Designing a minibinder against a SUKH-3 domain protein

How can a helical binder grip a surface where acidic side chains, greasy patches and exposed loop backbone lie side by side? Polar groups stripped of water need new partners, while nonpolar groups need a close fit. This is the problem posed by the SUKH-3 domain containing protein from Micromonosporaceae, the target of a 94-residue minibinder. All structures and binding effects described here are computed predictions, not measurements.

Target sequence, possibly one domain of the protein: MRGDERDLPARAAQELKAAGWSPRRRTDVSEWESALAPEGFTMHPAARAFLTEFGGLAVPVSGPGRDYARIGVRLDPTLCLGQKTWFDSLDASTAGQLYPVGEEYDGHASLAIDAAGTVHMLFNDQIKRVGPGATGLARLLEGEDAPDEP

Starting binder: MRRFREEFLRELLPQDRRRVRDQRESLERYGPEQMKFVLDIFIGKVERWIAHYKEKLREGRFGEEVNEEIRELIEFLEEQLEKFRRRLEELKRR

Modelled complex:
């Protein structure tokens, strides 16, 4: 837990705290798990860890970011109900087992986490890698590109 | 990342039609109690999309062709919203 003082950029941490986050936040994920299981989503450990800490937050940031406009989020996996077929069509380009974690704030892109703990944004038959767990979330809130990966 | 610019918005139009169709088809996977919960979620999402697209029309930043596409999408979404609402009311009578 003390590692949570780690590396979140100050602006992103401030926005998360304003939305109700703290480094020791723990949220019950059981209702989300039950709601998504009938579609065939299985909550893997990385999704469980991410949603335990960040699930339920709505972070309405906007405006200029570091590289692009800041992207607000609603971290409620049930917002992705009805999308399993679409998730499956895009899953091949990830570490597999995409699990929904929410949406960008206006609901036009879905957010998911793969079994390796990497956050992705799904939009219009495209998938964009954002980054690992809390780091990926912070990148969205700051409007920051992920580093290139060879 | 240059999201939500005008060209991104036009790309969302076919995506949102597809997502509503997928929502409708997914309902077959749920029993009645779970379906009530899922329909509440779908209704909320579609309401938010309608509000977003109506706001884009009010901003007045698009040409007539794009505005007409947005209006057609709004009509489609409103029709689907009514179908979801009727289904939810029907389930609540059980």
């Amino acid at each position: 837990m003390r590692g949570d003082e780690r590396d979140l950029p100050a602006r992103a941490a401030q926005e998360l705290k304003a939305a109700g986050w703290s480094p020791r936040r723990r949220t019950d994920v059981s209702e989300w798990e039950s709601a998504l299981a009938p579609e065939g989503f299985t909550m893997h450990p990385a999704a469980r860890a991410f949603l335990t800490e960040f699930g339920g937050l709505a972070v309405p940031v906007s405006g200029p970011g570091r590289d692009y406009a800041r992207i607000g989020v609603r971290l409620d996996p049930t917002l992705c109900l009805g999308q399993k077929t679409w998730f499956d069509s895009l899953d091949a380009s990830t570490a597999g087992q995409l699990y929904p974690v929410g949406e960008e704030y206006d609901g036009h892109a879905s957010l998911a986490i793969d079994a390796a703990g990497t956050v992705h944004m799904l939009f219009n038959d495209q998938i964009k890698r954002v980054g690992p767990g809390a780091t990926g979330l912070a990148r969205l809130l700051e409007g920051e590109d992920a580093p290139d990966e060879p | 990342m240059r999201r939500f610019r005008e060209e991104f918005l036009r790309e969302l139009l076919p995506q949102d039609r597809r997502r509503v169709r997928d929502q409708r088809e997914s309902l077959e996977r749920y029993g009645p109690e779970q379906m009530k919960f899922v329909l509440d979620i779908f209704i909320g999402k579609v309401e938010r999309w309608i509000a977003h697209y109506k706001e884009k029309l009010r901003e007045g930043r698009f040409g007539e062709e794009v505005n007409e596409e947005i209006r057609e999408l709004i009509e489609f979404l409103e029709e689907q919203l009514e179908k979801f609402r009727r289904r939810l009311e029907e389930l609540k009578r059980r």

The binder presents its first two helices and the loop between them. Each mutant carries one or more swaps in the binder and is compared with the parent, the best design up to that point.

Problem: Tyr53, in the binder's second helix, rests against target His108. What does Y53T do?

Solution: Predicted affinity is about the same, and the parent stays. Threonine makes no lasting contact with the target, so the tyrosine's contact seems dispensable here. Elsewhere, binder Glu11 gains a hydrogen bond while binder Arg19 loses polar contacts.

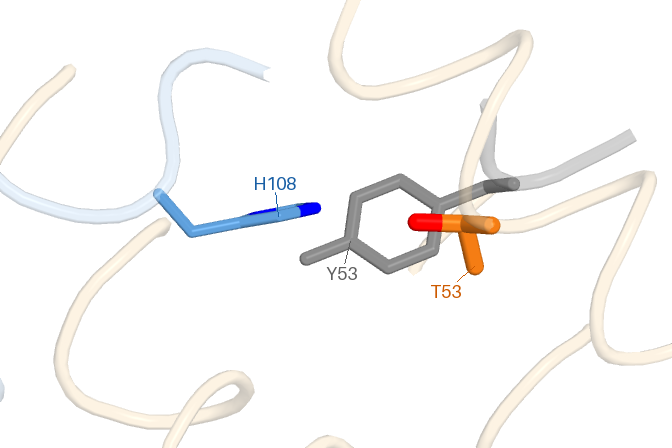
Y53T beside target His108, with the old side chain gray, the new one orange and target residues blue. The close-ups each come from a single predicted structure, whose polar contacts are dashed; the text goes by what most predictions agree on, which may be fewer bonds.

Problem: Gln15, in the first helix, hydrogen-bonds to the backbone of target His108 and Asn124 and touches Phe123. How does Q15W fare?

Solution: The mutant is a better predicted binder and becomes the parent. Tryptophan gives up those hydrogen bonds and lies against target Trp86, Asn124 and Asp125. The surface buried by its broad ring probably outweighs the loss.

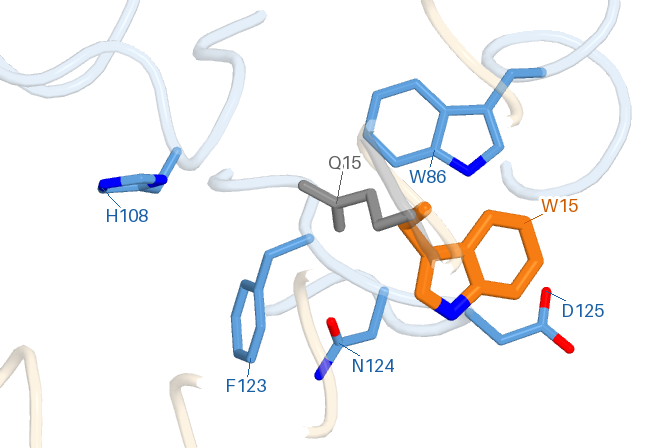
Q15W with target Trp86, His108, Phe123, Asn124 and Asp125.

Problem: Arg48, in the second helix, forms a salt bridge with target Glu103 but also presses against positively charged Arg74. What follows from R48S?

Solution: The modelled interaction is essentially unchanged, so the swap is not kept. Serine loses touch with the target, and nearby contacts shuffle. Removing an attraction and a repulsion together may roughly cancel out.

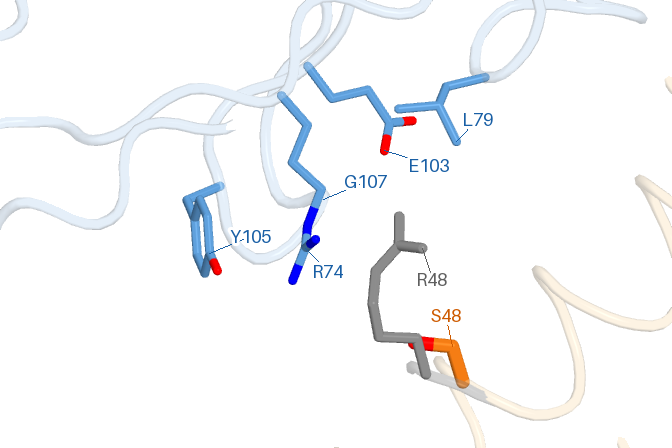
R48S with target Arg74, Leu79 and Glu103.

Problem: With Arg48 still between target Arg74 and Glu103, what does R48P do?

Solution: Predicted affinity is lower, and the parent stands. Proline has no stable target contact, but neither does serine. The likely difference is that proline lacks a backbone amide hydrogen and strains the helix.

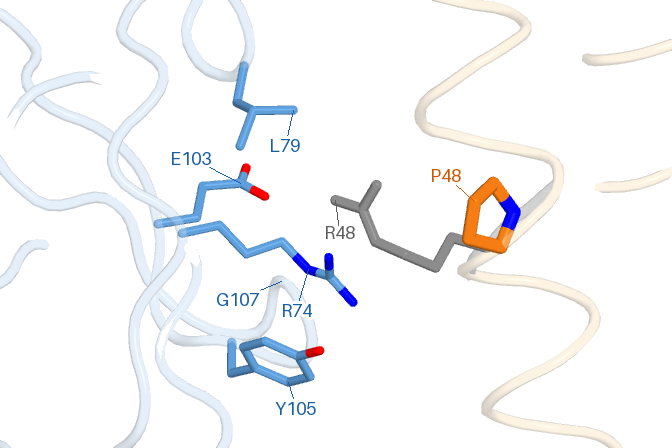
R48P with target Arg74, Leu79 and Glu103.

Problem: Arg19, in the first helix, touches target Gln83 and hydrogen-bonds to the Gly107 backbone. What is the effect of R19K?

Solution: The mutant is a comparable predicted binder and is set aside. Lysine loses the Gln83 contact but keeps the bond to Gly107, suggesting that either basic side chain can serve as the donor.

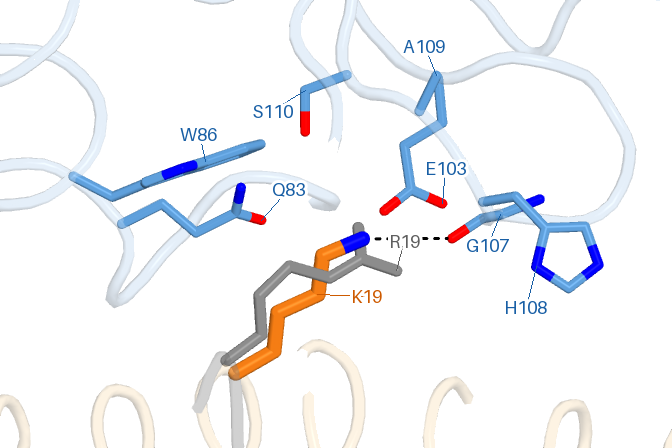
R19K with target Gln83, Trp86, Gly107 and His108.

Problem: Binder Arg19 contacts target Gln83 and Gly107, while His52, in the second helix, touches target Asp106 and hydrogen-bonds to His108. What happens with R19M/H52W?

Solution: The modelled interface improves greatly, making this the new parent. Methionine nestles against target Gln83 and Trp86. Tryptophan covers target Asp106 and His108 and hydrogen-bonds to Asp106. Both plausibly bury more nonpolar surface, but arriving together, neither can claim the gain.

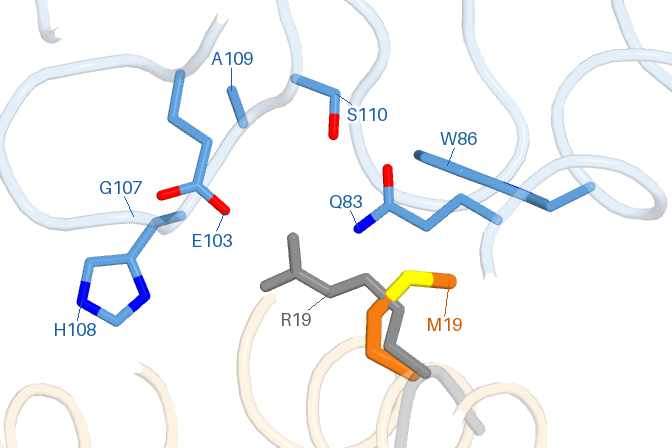
The R19M swap with target Gln83, Trp86, Gly107 and His108.

Problem: Phe42, in the second helix, leans on target Leu81. How does F42L compare?

Solution: The modelled interaction gets much weaker, and the swap is dropped. Leucine no longer holds contact with the target, and binder Lys45 loses its packing against target Leu79. Being hydrophobic is apparently not enough, since the side chain must also reach its partner.

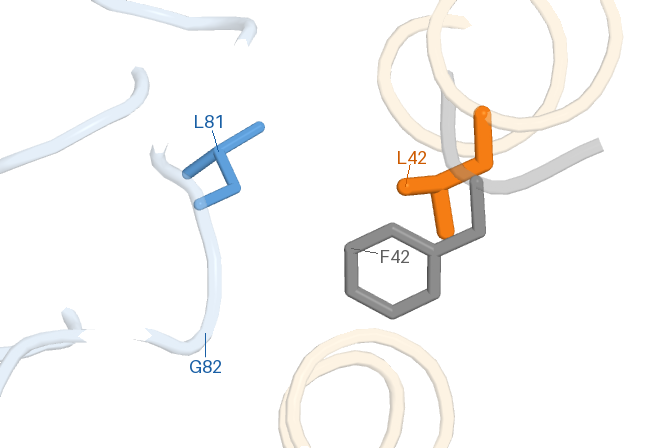
F42L with target Leu81 and Gly82.

Problem: Binder Met19 touches target Gln83 and Trp86, and Ile41, in the second helix, sits against target Thr78 and Leu79. What comes of M19F/I41Q?

Solution: This is a far poorer predicted binder, so the parent remains. Phenylalanine keeps only the Gln83 contact, and glutamine merely grazes its neighbours. The binder shifts, and its Phe42 leaves target Leu81. A rigid ring at 19 or a polar group at 41 could be responsible, and the pair cannot tell us which.

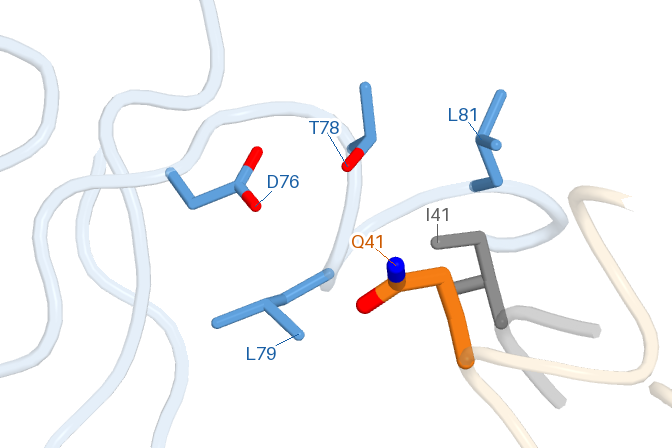
The I41Q swap with target Thr78, Leu79 and Leu81.

Problem: Binder Trp15 now lies against target Trp86, His108 and Asn124. What does W15N do?

Solution: Predicted affinity is much higher, and the mutant takes over as parent. Asparagine hydrogen-bonds to the backbone of target His108 and Asn124 and touches Phe123, as the original glutamine did. In addition, the binder backbone at 11 and 15 bonds to Asn124, while binder Arg18 trades target Asp125 for Gln83 and Trp86. The shorter amide may let the helix settle closer, although it is never compared with glutamine in the same background.

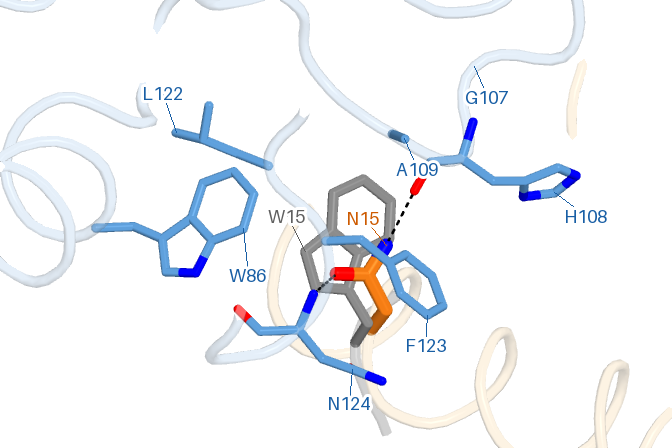
W15N with target Trp86, His108, Phe123 and Asn124.

Problem: Binder Asn15 is hydrogen-bonded to target His108 and Asn124. What is the result of N15M?

Solution: The modelled interface deteriorates sharply, and asparagine stays. Methionine touches target His108, Phe123 and Asn124, but the hydrogen bonds from position 15 vanish, as does the backbone bond from binder Glu11. Nonpolar contact seems a poor substitute for this network.

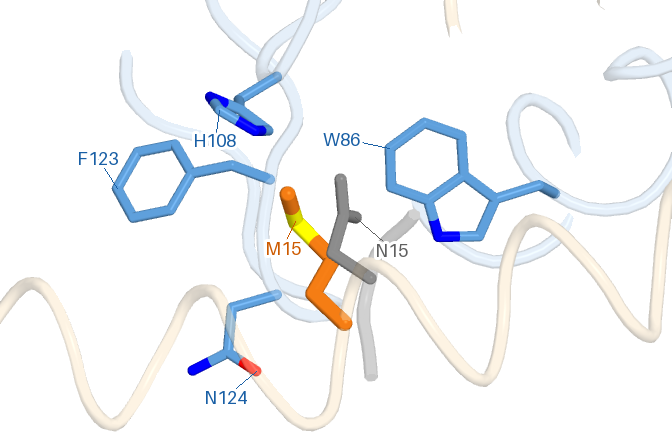
N15M with target Trp86, His108, Phe123 and Asn124.

Problem: Arg29, late in the first helix, forms a salt bridge with target Glu39. How does R29K fare?

Solution: The modelled interaction gets weaker, and the parent is retained. Lysine loses the bridge and only brushes target Thr85, while several hydrogen bonds along the helix rearrange. Arginine's longer reach and forked tip probably suit Glu39 better, despite the equal charge.

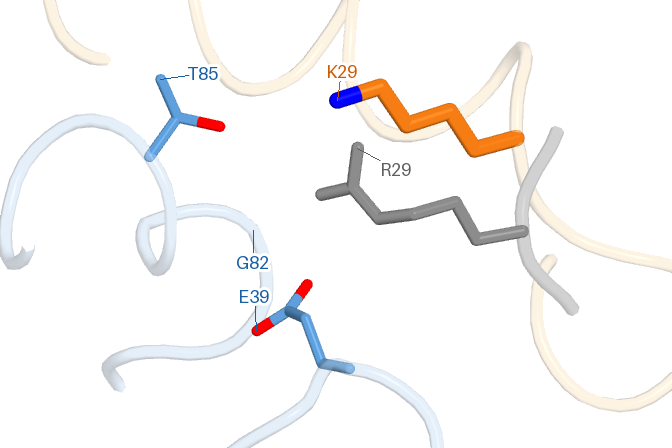
R29K with target Glu39, Gly82 and Thr85.

Problem: Lys45, in the second helix, pairs with target Glu103 and hydrogen-bonds to the Leu79 backbone. What does K45L change?

Solution: The mutant is a poorer predicted binder and is discarded. Leucine touches target Leu79 but can make neither polar interaction, which likely leaves the acid and the backbone carbonyl short of a partner.

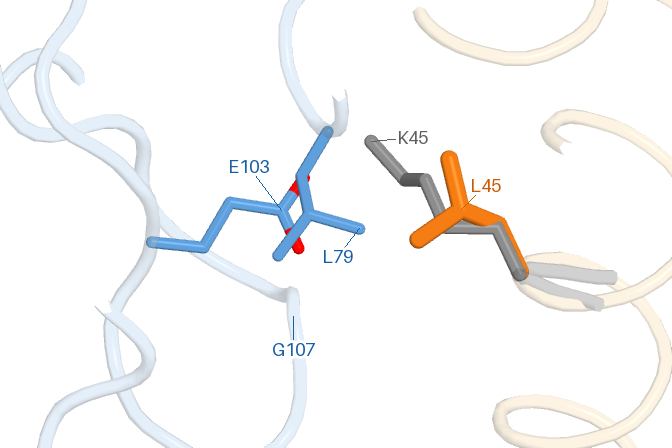
K45L with target Leu79, Glu103 and Gly107.

Problem: Binder Arg18 hydrogen-bonds to target Gln83 and touches Trp86, while Tyr30, in the connecting loop, hydrogen-bonds to target Glu39. What follows from R18N/Y30H?

Solution: Predicted affinity hardly moves, and neither swap is kept. Asparagine falls out of contact and binder Met19 loses target Gln83, while histidine preserves the Glu39 bond. Either Arg18 contributes little or histidine offsets its loss.

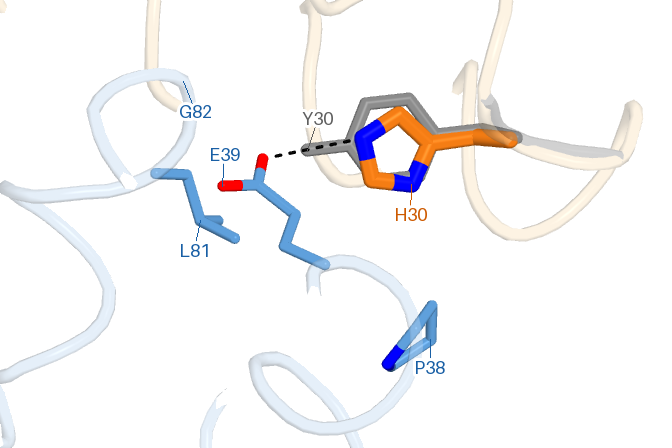
The Y30H swap with target Pro38, Glu39 and Leu81.

Problem: Binder Tyr30 has its hydrogen bond to target Glu39. What does Y30H do alone?

Solution: The modelled interface is about as good as before, so tyrosine stays. Histidine both bonds to and rests against Glu39, so either polar ring seems to serve. With no gain here to mask a loss, Arg18 was probably dispensable in the preceding mutant.

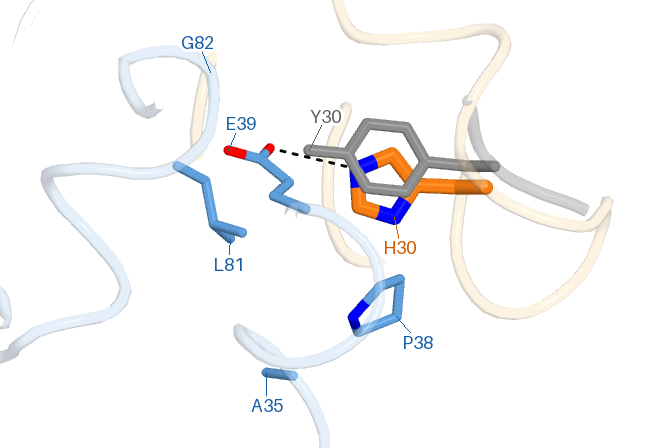
Y30H with target Ala35, Pro38, Glu39 and Leu81.

Problem: In the first helix, Glu11 touches target Phe123 and bonds to Asn124 through its own backbone, while Leu12 contacts target His108 and Phe123. What is the effect of E11D/L12E?

Solution: The modelled interaction holds level, and the parent is unchanged. Both positions lose Phe123, but Asp11 retains the backbone bond and Glu12 still meets His108. Their contact with Phe123 appears to matter little.

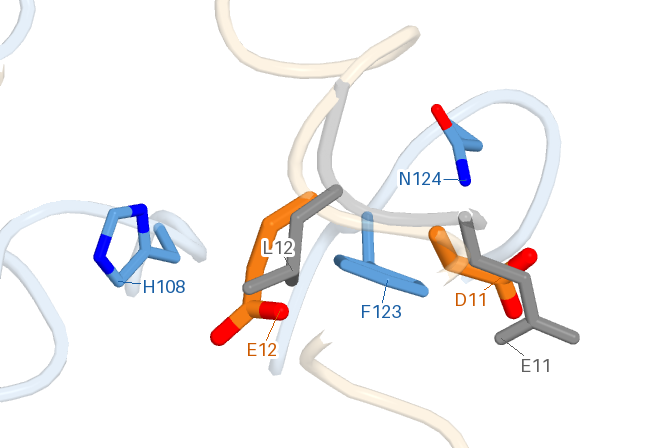
E11D/L12E with target His108, Phe123 and Asn124.

Problem: Binder Tyr53 still rests against target His108. What happens with Y53E?

Solution: The mutant is a much poorer predicted binder and is rejected. It yields no reliable binding arrangement, so contacts cannot explain the result. Threonine was tolerated in the starting design, which hints that the trouble is the added negative charge, perhaps near target Asp106, though the parent has also changed since then.

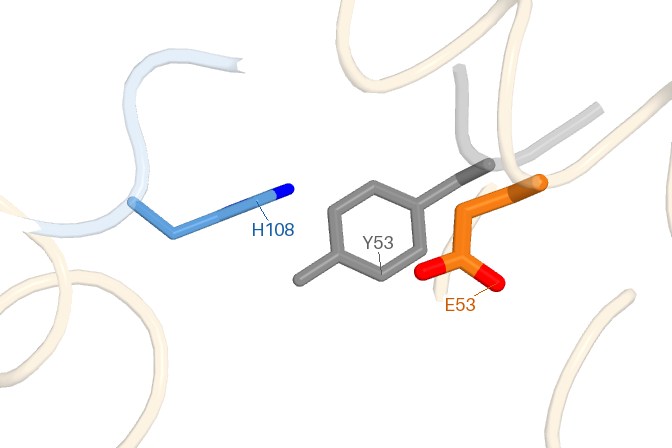
Y53E near target His108, with the mutant laid onto the parent's pose.

Problem: Binder Trp52 hydrogen-bonds to target Asp106 and lies across His108. How does W52L compare?

Solution: Predicted affinity stays about even, and tryptophan is retained. Leucine touches only Asp106, and binder Lys45 moves its hydrogen bond from target Leu79 to Gly107. The indole and its hydrogen bond look optional, although this does not settle which swap drove the R19M/H52W gain.

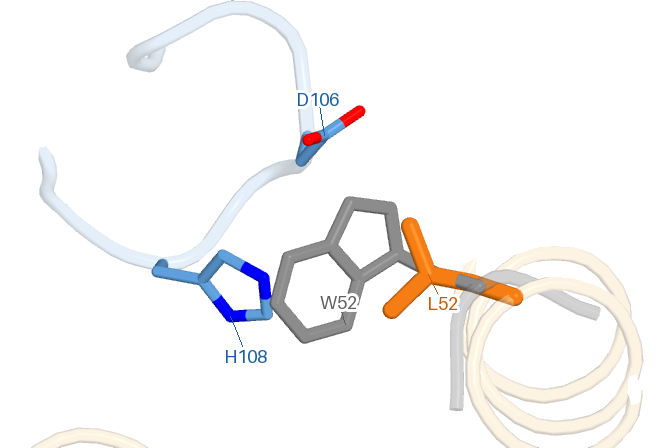
W52L with target Asp106 and His108.

Problem: In this parent, binder Arg48 sits near the like charge of target Arg74, with no salt bridge. What does R48Q do?

Solution: The modelled interface neither improves nor deteriorates appreciably, and the swap is not adopted. Glutamine removes the repulsion and hydrogen-bonds to the backbone of target Asp106, while binder Trp49 loses its packing against Gly107. As with serine, this suggests that the side chain at 48 counts for little.

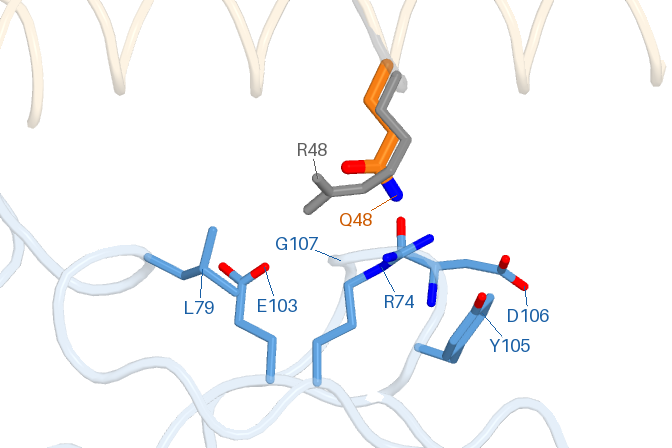
R48Q with target Arg74, Glu103 and Asp106.

The best design overall is the W15N mutant, which differs from the start by Q15N/R19M/H52W. It is a far better predicted binder than the starting design, and its interface is modelled with confidence.

Final binder: MRRFREEFLRELLPNDRRMVRDQRESLERYGPEQMKFVLDIFIGKVERWIAWYKEKLREGRFGEEVNEEIRELIEFLEEQLEKFRRRLEELKRR

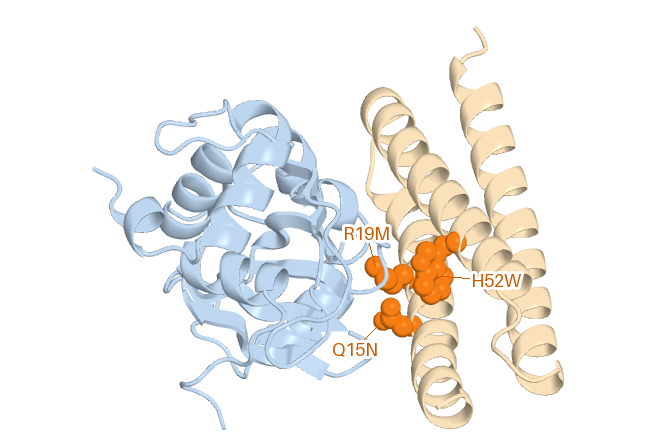
The final complex, with the target pale blue, the binder pale orange and the side chains that differ from the start as orange spheres.

What does this target want from a binder? The predictions favor a short amide at binder position 15, bonded to the backbone of target His108 and Asn124, and a large aromatic at 42 that reaches target Leu81. They favor arginine at 29 for target Glu39, and lysine at 45 for target Glu103 and the Leu79 backbone. Met19 with Trp52 is favored as a pair, though leucine can stand in at 52. Ile41 is worth keeping, on evidence from a double swap only.

Binder positions 11, 12, 18, 30 and 48 tolerate some change in the models. The predictions argue against proline at 48, glutamate at 53, methionine at 15, leucine at 42 or 45, lysine at 29, and Phe19 combined with Gln41. Even a conservative swap can lower predicted affinity when the new side chain no longer meets its partner.